Engineer: The target is the ribosome assembly RNA-binding protein YhbY from Sporosarcina: MLTNKQKSFLRGESNRLQPLVHIGKSGLTESVITQIEEALEAKELIKVTILQNCDQDKNEIAAKLEEQVGIEVVQVIGKIIVLYKESVEKKRIELP

The starting nanobody, numbered sequentially, is: QVQLQESGGGLVQPGGSLRLSCAASGFGSGDLTSSWVRQAPGEGREWVSSIVVKNGWTYYADSVKGRFTIARDNVKNTLYLLMDSLKSDDTAVYYCAKKFYDRRTGKRIEYWGQGTQVTVSS

Structure prediction before any mutation:
Amino acid sequence: MLTNKQKSFLRGESNRLQPLVHIGKSGLTESVITQIEEALEAKELIKVTILQNCDQDKNEIAAKLEEQVGIEVVQVIGKIIVLYKESVEKKRIELP
Amino acid sequence: QVQLQESGGGLVQPGGSLRLSCAASGFGSGDLTSSWVRQAPGEGREWVSSIVVKNGWTYYADSVKGRFTIARDNVKNTLYLLMDSLKSDDTAVYYCAKKFYDRRTGKRIEYWGQGTQVTVSS
């Protein structure tokens, strides 16, 4: 549950990140969600790319990710979704 | 068992407004997400908007952003879609969908209404 100030901070932190997970033709599957959750536990802040062959609406994907426990959608821009989740094992990012 | 009933559709001129309602009965306690999806004649279903219960955040398809507003009334257990600046491309049957977490099975279940027709023509 991020405040607007915290989202703004995370958008700035994400600018230098490279996409880590790709969503392809099959869309947002359980396998992809599992990959995303593993990446978030490792990094806390990640970029996800929606590939050209994915017909699923980027905002629909964002809504489904927001539904997941602990996942926060920081930004949806172009074919990129920026996600945050606090790590269970090792907190990396100090939020303002 | 959750049952959903849409209402508020009708014939409207371009530039007009409508408010769709989706009344839910037989409620589930594990509300997750409520959505509007539409289907134009001869086309597949198109997601329109969702509201996520945990934080109240709303999401919209780019085609409706700035024109449509999704809202919930938790007291009346009703989902709304406020549609402004309607265009002929908005002509479709509009369905509400609600996703719940079923504590008995541990699974997510999605319920759909029967739909309400929106027609935008001059």
């Amino acid at each position: 549950m991020l405040t607007n100030k915290q989202k703004s901070f995370l958008r700035g932190e994400s600018n230098r990140l490279q996409p880590l997970v790709h969503i392809g033709k099959s869309g947002l599957t359980e396998s992809v969600i599992t990959q995303i959750e593993e990446a978030l536990e490792a990094k806390e802040l990640i970029k996800v790319t929606i590939l050209q062959n994915c017909d699923q609406d980027k905002n629909e994907i964002a809504a489904k990710l927001e539904e997941q426990v602990g996942i926060e959608v920081v930004q949806v821009i172009g074919k990129i979704i920026v996600l945050y989740k606090e790590s269970v094992e090792k907190k990396r990012i100090e939020l303002p | 068992q959750v049952q959903l009933q849409e209402s508020g559709g009708g014939l409207v001129q371009p530039g007009g407004s409508l408010r769709l309602s989706c009344a839910a009965s037989g409620f589930g306690s594990g509300d997750l997400t409520s959505s509007w999806v539409r289907q134009a004649p001869g086309e597949g279903r198109e997601w329109v908007s969702s509201i996520v219960v945990k934080n109240g955040w709303t999401y919209y398809a780019d085609s409706v952003k700035g024109r449509f507003t999704i809202a919930r009334d938790n007291v009346k257990n009703t989902l709304y879609l406020l549609m402004d600046s309607l265009k002929s491309d908005d002509t479709a049957v509009y369905y509400c969908a609600k996703k719940f977490y079923d504590r008995r099975t541990g699974k997510r279940i999605e319920y759909w209404g029967q739909g309400t027709q929106v027609t935008v023509s001059s």

Analyst: All structures and binding outcomes here are computed predictions, not measurements.

Engineer: The first trial is T33→S in CDR1, where the binder's threonine hydrogen-bonds to target E67. What is the predicted effect on binding?

Analyst: Improvement. This becomes the reference, the best design so far. Serine keeps the bond, binder V52 gains contact with E67, and binder R108 trades its E67 salt bridge for a hydrogen bond to target Q68. Removing the methyl may let neighbours settle.

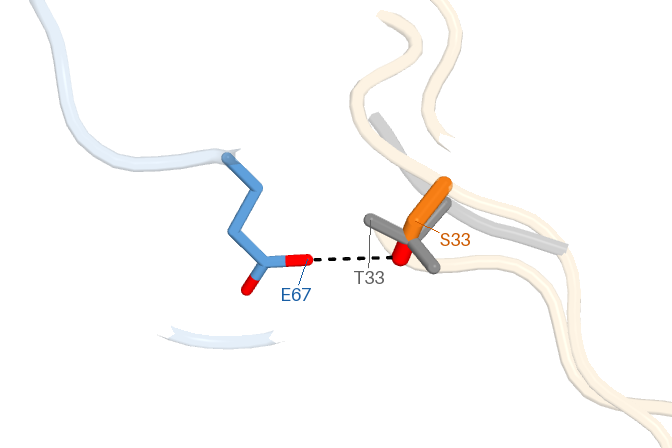
T33→S beside target E67, with the old side chain gray, the new orange and target residues blue. Dashes in these pictures mark polar contacts in a single prediction; the discussion ignores those that don't recur across predictions.

Engineer: S50→Y replaces a CDR2 serine that grazes target A63. Would dropping it mean missing a better binder?

Analyst: No, predicted binding declines sharply. The complex has no reliable placement, so crowding by the large ring is only a guess.

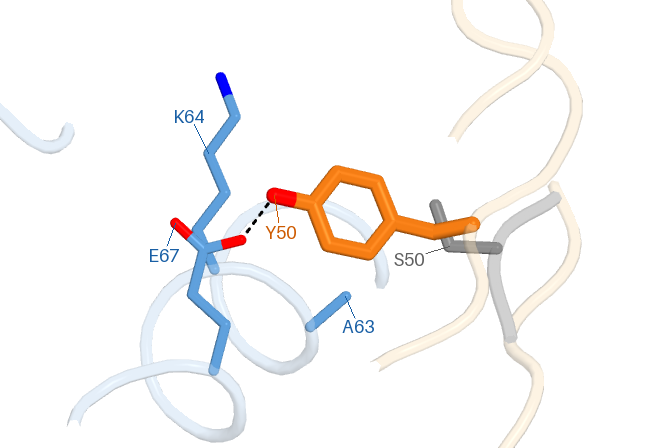
S50→Y near target A63, K64 and E67.

Engineer: CDR2's K54 hydrogen-bonds to the backbone of target E66, Q68 and I71, and also packs and forms a salt bridge with E66. Does K54→R gain or lose affinity?

Analyst: It loses predicted affinity. Arginine adds a salt bridge to target E72 but gives up the Q68 bond and E66 packing. Lysine's compact tip probably fits those backbone oxygens better.

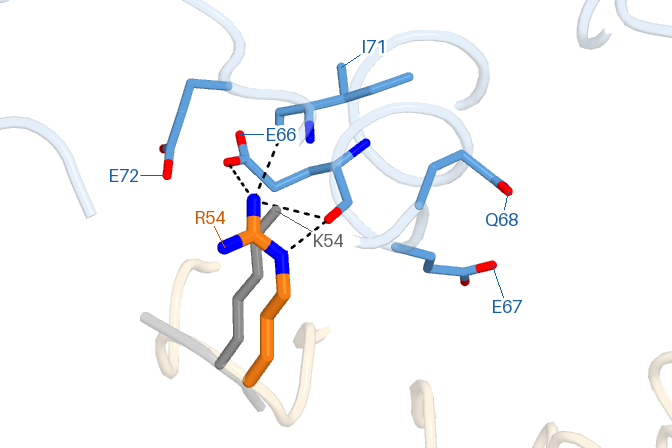
K54→R near target E66, Q68, I71 and E72.

Engineer: Where does K54→S, shortening that same lysine, stand against the reference?

Analyst: Far behind in predicted binding. Serine only brushes target E66, apparently too short for the backbone bonds, and has no charge for a salt bridge.

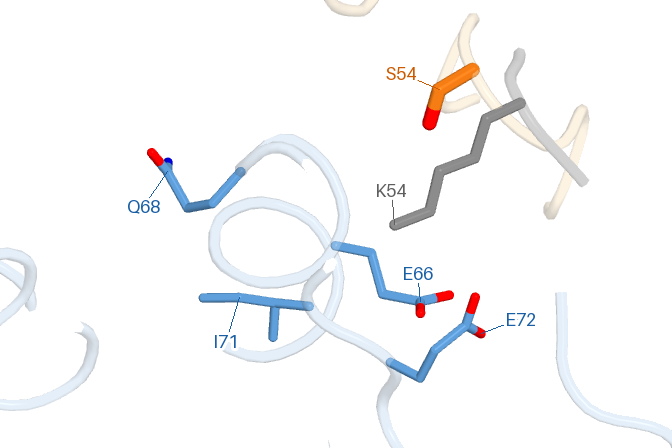
K54→S near target E66, Q68 and I71.

Engineer: V52→I/K54→R pairs the arginine with an edit to a CDR2 valine resting on target E66 and E67. Would it bind less well?

Analyst: No, about as well in the prediction, so the reference stays. Isoleucine also reaches target A63, while arginine behaves as before. Since K54→R alone is worse, the added packing seems to compensate.

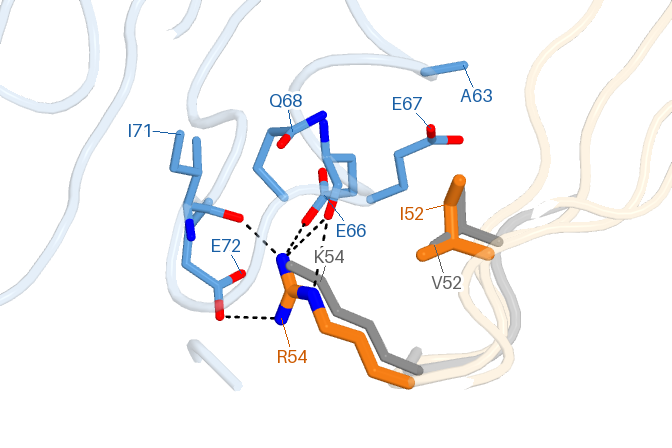
V52→I/K54→R near target A63, E66, E67 and E72.

Engineer: S33→R/R108→Y replaces the CDR1 serine bonded to target E67 and the CDR3 arginine bonded to target Q68. The predicted effect?

Analyst: Decline. R33 forms a salt bridge with E67 and touches target A63, while Y108 makes no lasting contact. Neither edit can be blamed separately.

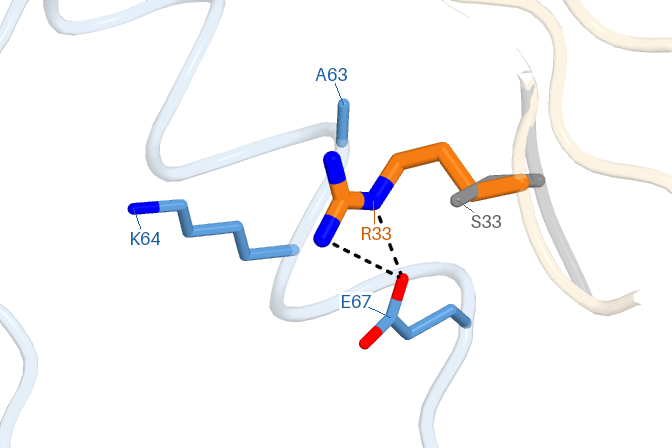
S33→R near target A63, K64 and E67.

Engineer: CDR2's N55 touches target M1 and hydrogen-bonds to target E66. Would discarding N55→I cost us a better binder?

Analyst: No, computed binding falls steeply, and no dependable binding arrangement emerges. Isoleucine's side chain cannot hydrogen-bond, which may be the cause.

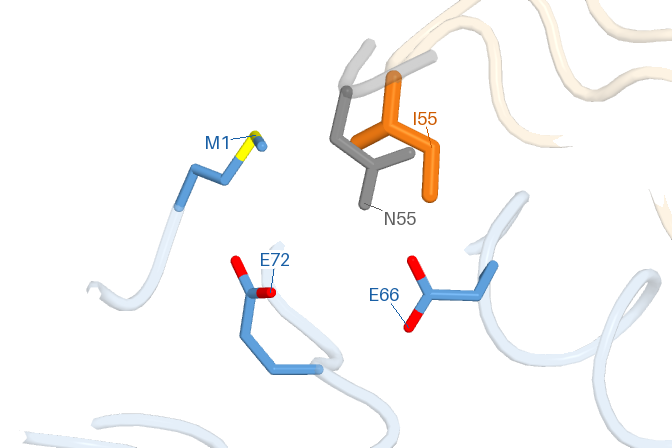
N55→I near target M1, E66 and E72.

Engineer: R108→P removes the CDR3 hydrogen bond to target Q68. Does affinity rise or fall?

Analyst: Predicted affinity rises, making this the reference. Proline has no persistent target contact, though binder S33 now packs against target E67. The contacts leave the gain largely unexplained; proline may stiffen the loop.

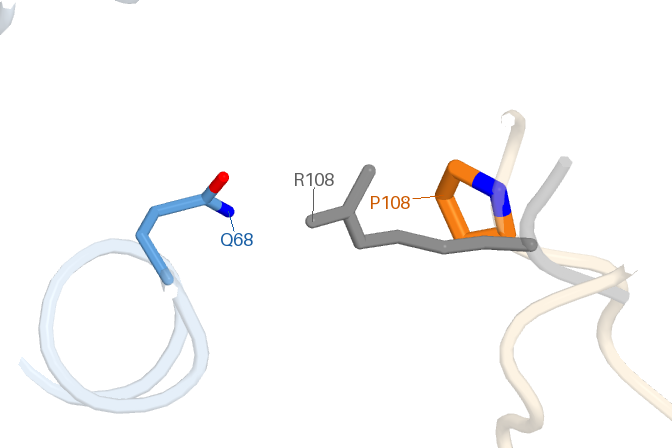
R108→P near target Q68.

Engineer: In CDR2, S50 skims target A63 and V52 lies against target E66 and E67. Where does S50→Y/V52→I stand?

Analyst: Far behind the reference in predicted binding. Tyrosine packs against target A63 and K64, and isoleucine keeps valine's partners, so the contacts don't explain it. Tyrosine is the likelier cause, given its earlier result alone.

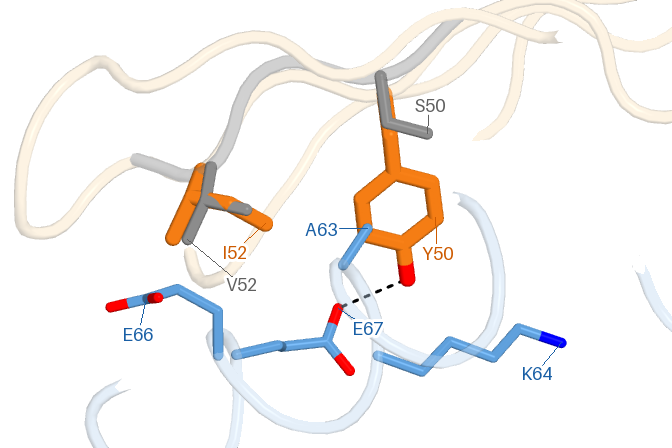
S50→Y/V52→I near target A63, K64, E66 and E67.

Engineer: With P108 in place, binder K54 still holds target E66, Q68 and I71. Would K54→R bind less well here?

Analyst: Yes, it is predicted to. The Q68 backbone bond disappears again, now without a bridge to target E72, supporting the idea that charge alone is insufficient.

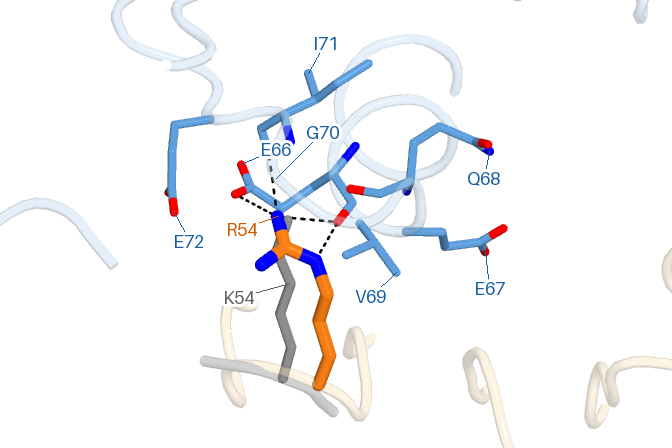
K54→R near target E66, Q68, I71 and E72.

Engineer: K99→R edits a CDR3 lysine that packs against target E67 and pairs with its charge. A verdict on the predicted effect?

Analyst: Improvement. It becomes the reference. Arginine keeps the salt bridge and lies against target K64 despite their like charges. Binder L32 gains contact with target E67, and binder V52 with target A63. The broader packing plausibly outweighs the repulsion.

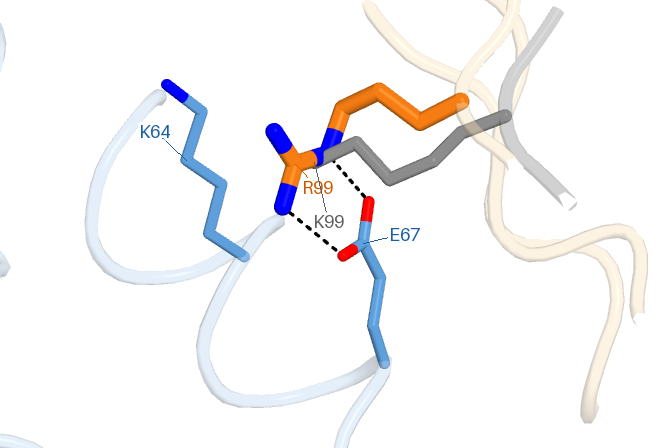
K99→R near target K64 and E67.

Engineer: K107→D reverses the charge of a CDR3 lysine touching target E30. Would skipping it mean missing a better binder?

Analyst: No, predicted binding is about the same, and the reference stands. Aspartate loses the contact, suggesting it contributes little.

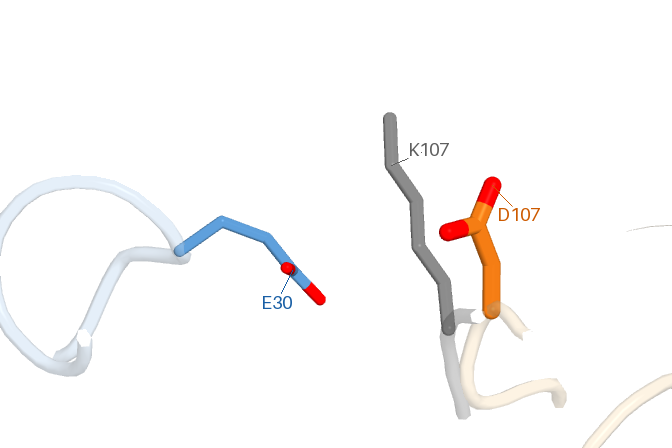
K107→D near target E30.

Engineer: K54→Y/K107→R replaces both the lysine bonded to the target backbone and the one touching target E30. Is affinity gained or lost?

Analyst: Much predicted affinity is lost, and the binder docks differently. Y54 meets target I33, K64 and L65 and hydrogen-bonds to Q68, while R107 has no stable partner. Losing K54's network is the likely cause, though neither edit is isolated.

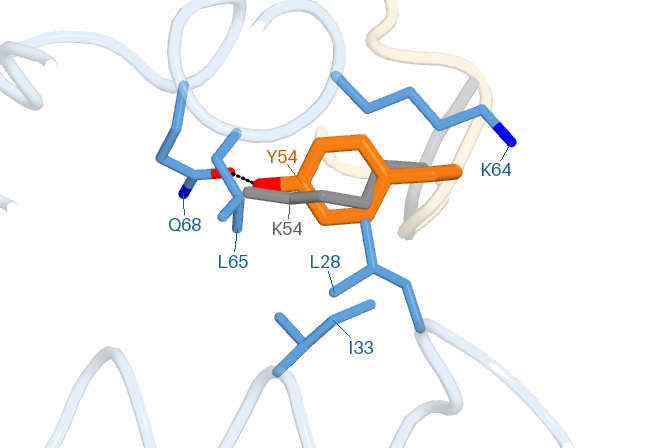
K54→Y near target I33, K64, L65 and Q68, with the old binder overlaid on the new pose.

Engineer: N55→H changes the CDR2 asparagine that contacts target M1 and bonds to E66. Where does it stand?

Analyst: Behind the reference in modelled binding. Histidine keeps M1 but loses the bond. Binder Y59 also loses its E66 bond, binder K54 its E66 packing, and binder D62 its salt bridge to target K58. The ring may displace its neighbours.

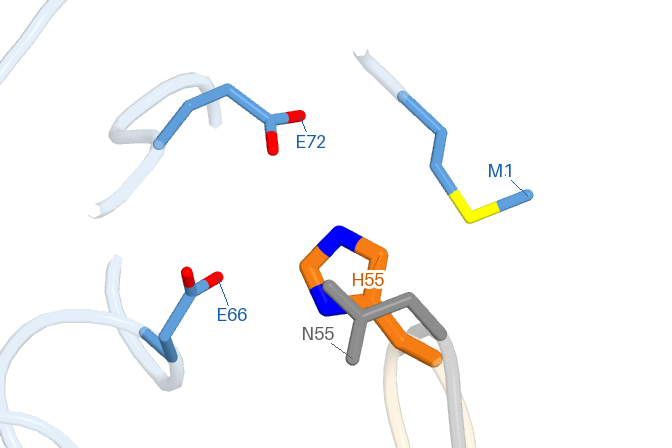
N55→H near target M1, E66 and E72.

Engineer: CDR1's S29 has no regular target contact, and CDR2's W57 leans on target E66. Would S29→P/W57→E bind less well?

Analyst: No, it is expected to bind better, and both edits enter the reference. E57 still packs against E66 and adds a salt bridge to target K7. That pairing may help, as may proline shaping CDR1, but their shares are unknown.

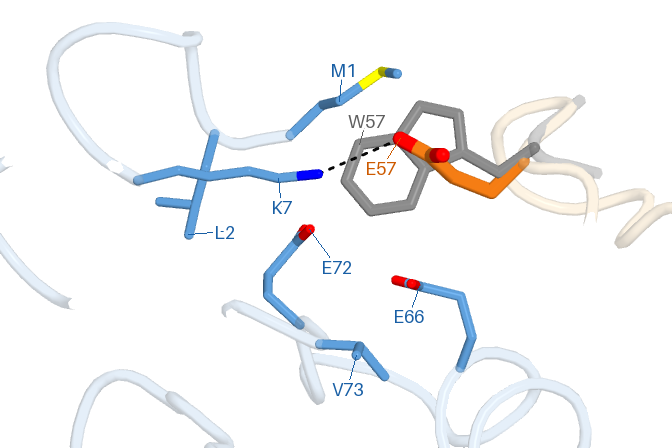
W57→E near target K7 and E66.

Engineer: G28→T replaces a CDR1 glycine with no consistent target contact. The predicted effect?

Analyst: None. Threonine finds no steady partner either, which probably explains the similar result. The reference keeps glycine.

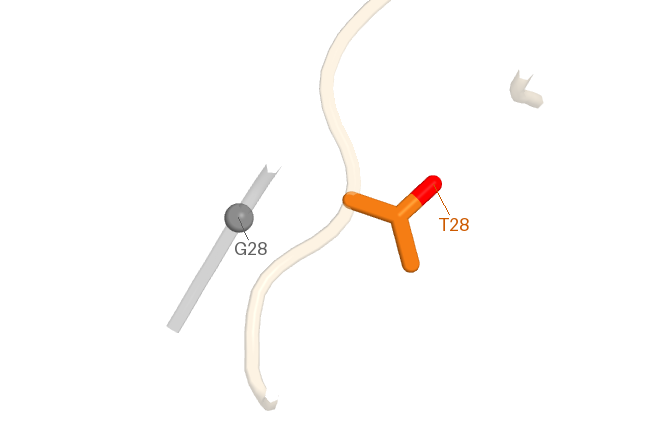
G28→T, with the old binder overlaid on the new pose and no target residue near enough to draw.

Engineer: CDR2's Y59 covers target A62, A63 and E66 and hydrogen-bonds to E66. Would leaving out Y59→I forfeit a better binder?

Analyst: No, predicted binding drops greatly. Isoleucine touches only target N59 and A63, and binder E57 now sits near the like-charged target E66. Tyrosine's ring and hydroxyl probably help organize this patch.

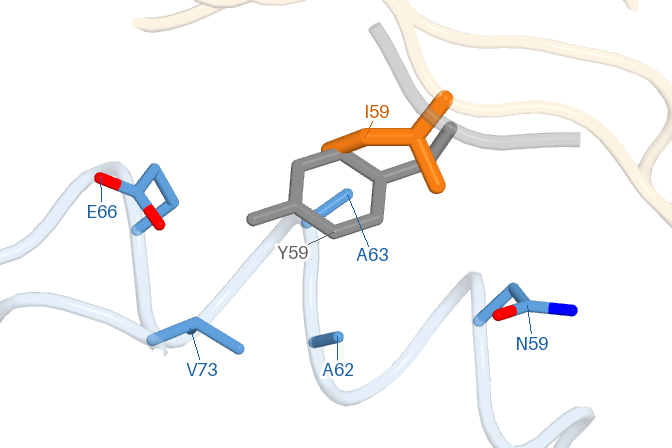
Y59→I near target N59, A62, A63 and E66.

Engineer: Which design is best overall?

Analyst: The one carrying S29→P/T33→S/W57→E/K99→R/R108→P, with a confidently modelled interface and far better predicted binding than the start: QVQLQESGGGLVQPGGSLRLSCAASGFGPGDLSSSWVRQAPGEGREWVSSIVVKNGETYYADSVKGRFTIARDNVKNTLYLLMDSLKSDDTAVYYCAKRFYDRRTGKPIEYWGQGTQVTVSS

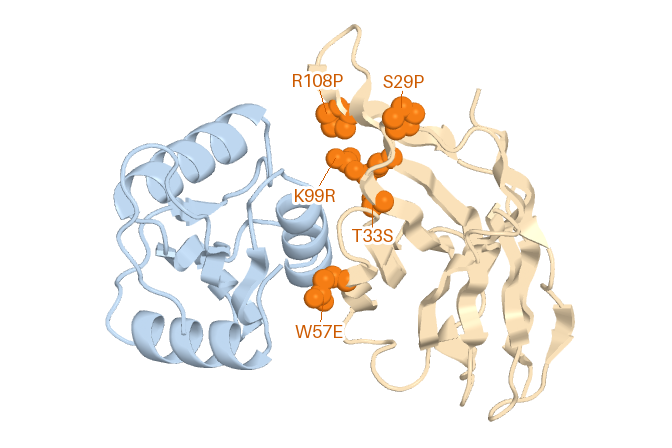
The final complex, with the target pale blue, the binder pale orange and the changed side chains as orange spheres.

Engineer: What does this target want from a binder?

Analyst: The predictions favor hydrogen-bond donors and positive charges around the target's helical E66 and E67. On the binder, K54 reaches the backbone at the helix's end, N55 and Y59 bond to E66, and S33 and R99 engage E67. Position 52 suits valine or possibly isoleucine. Framework W47, Y60 and D62 hold the stretch from target D57 to E60. Binder P108 is favored too, as is E57 facing target K7, at least alongside P29.

They disfavor replacing binder K54, even with arginine alone, giving up the hydrogen-bonding side chains at binder positions 55 and 59, or putting bulky tyrosine in place of the small S50.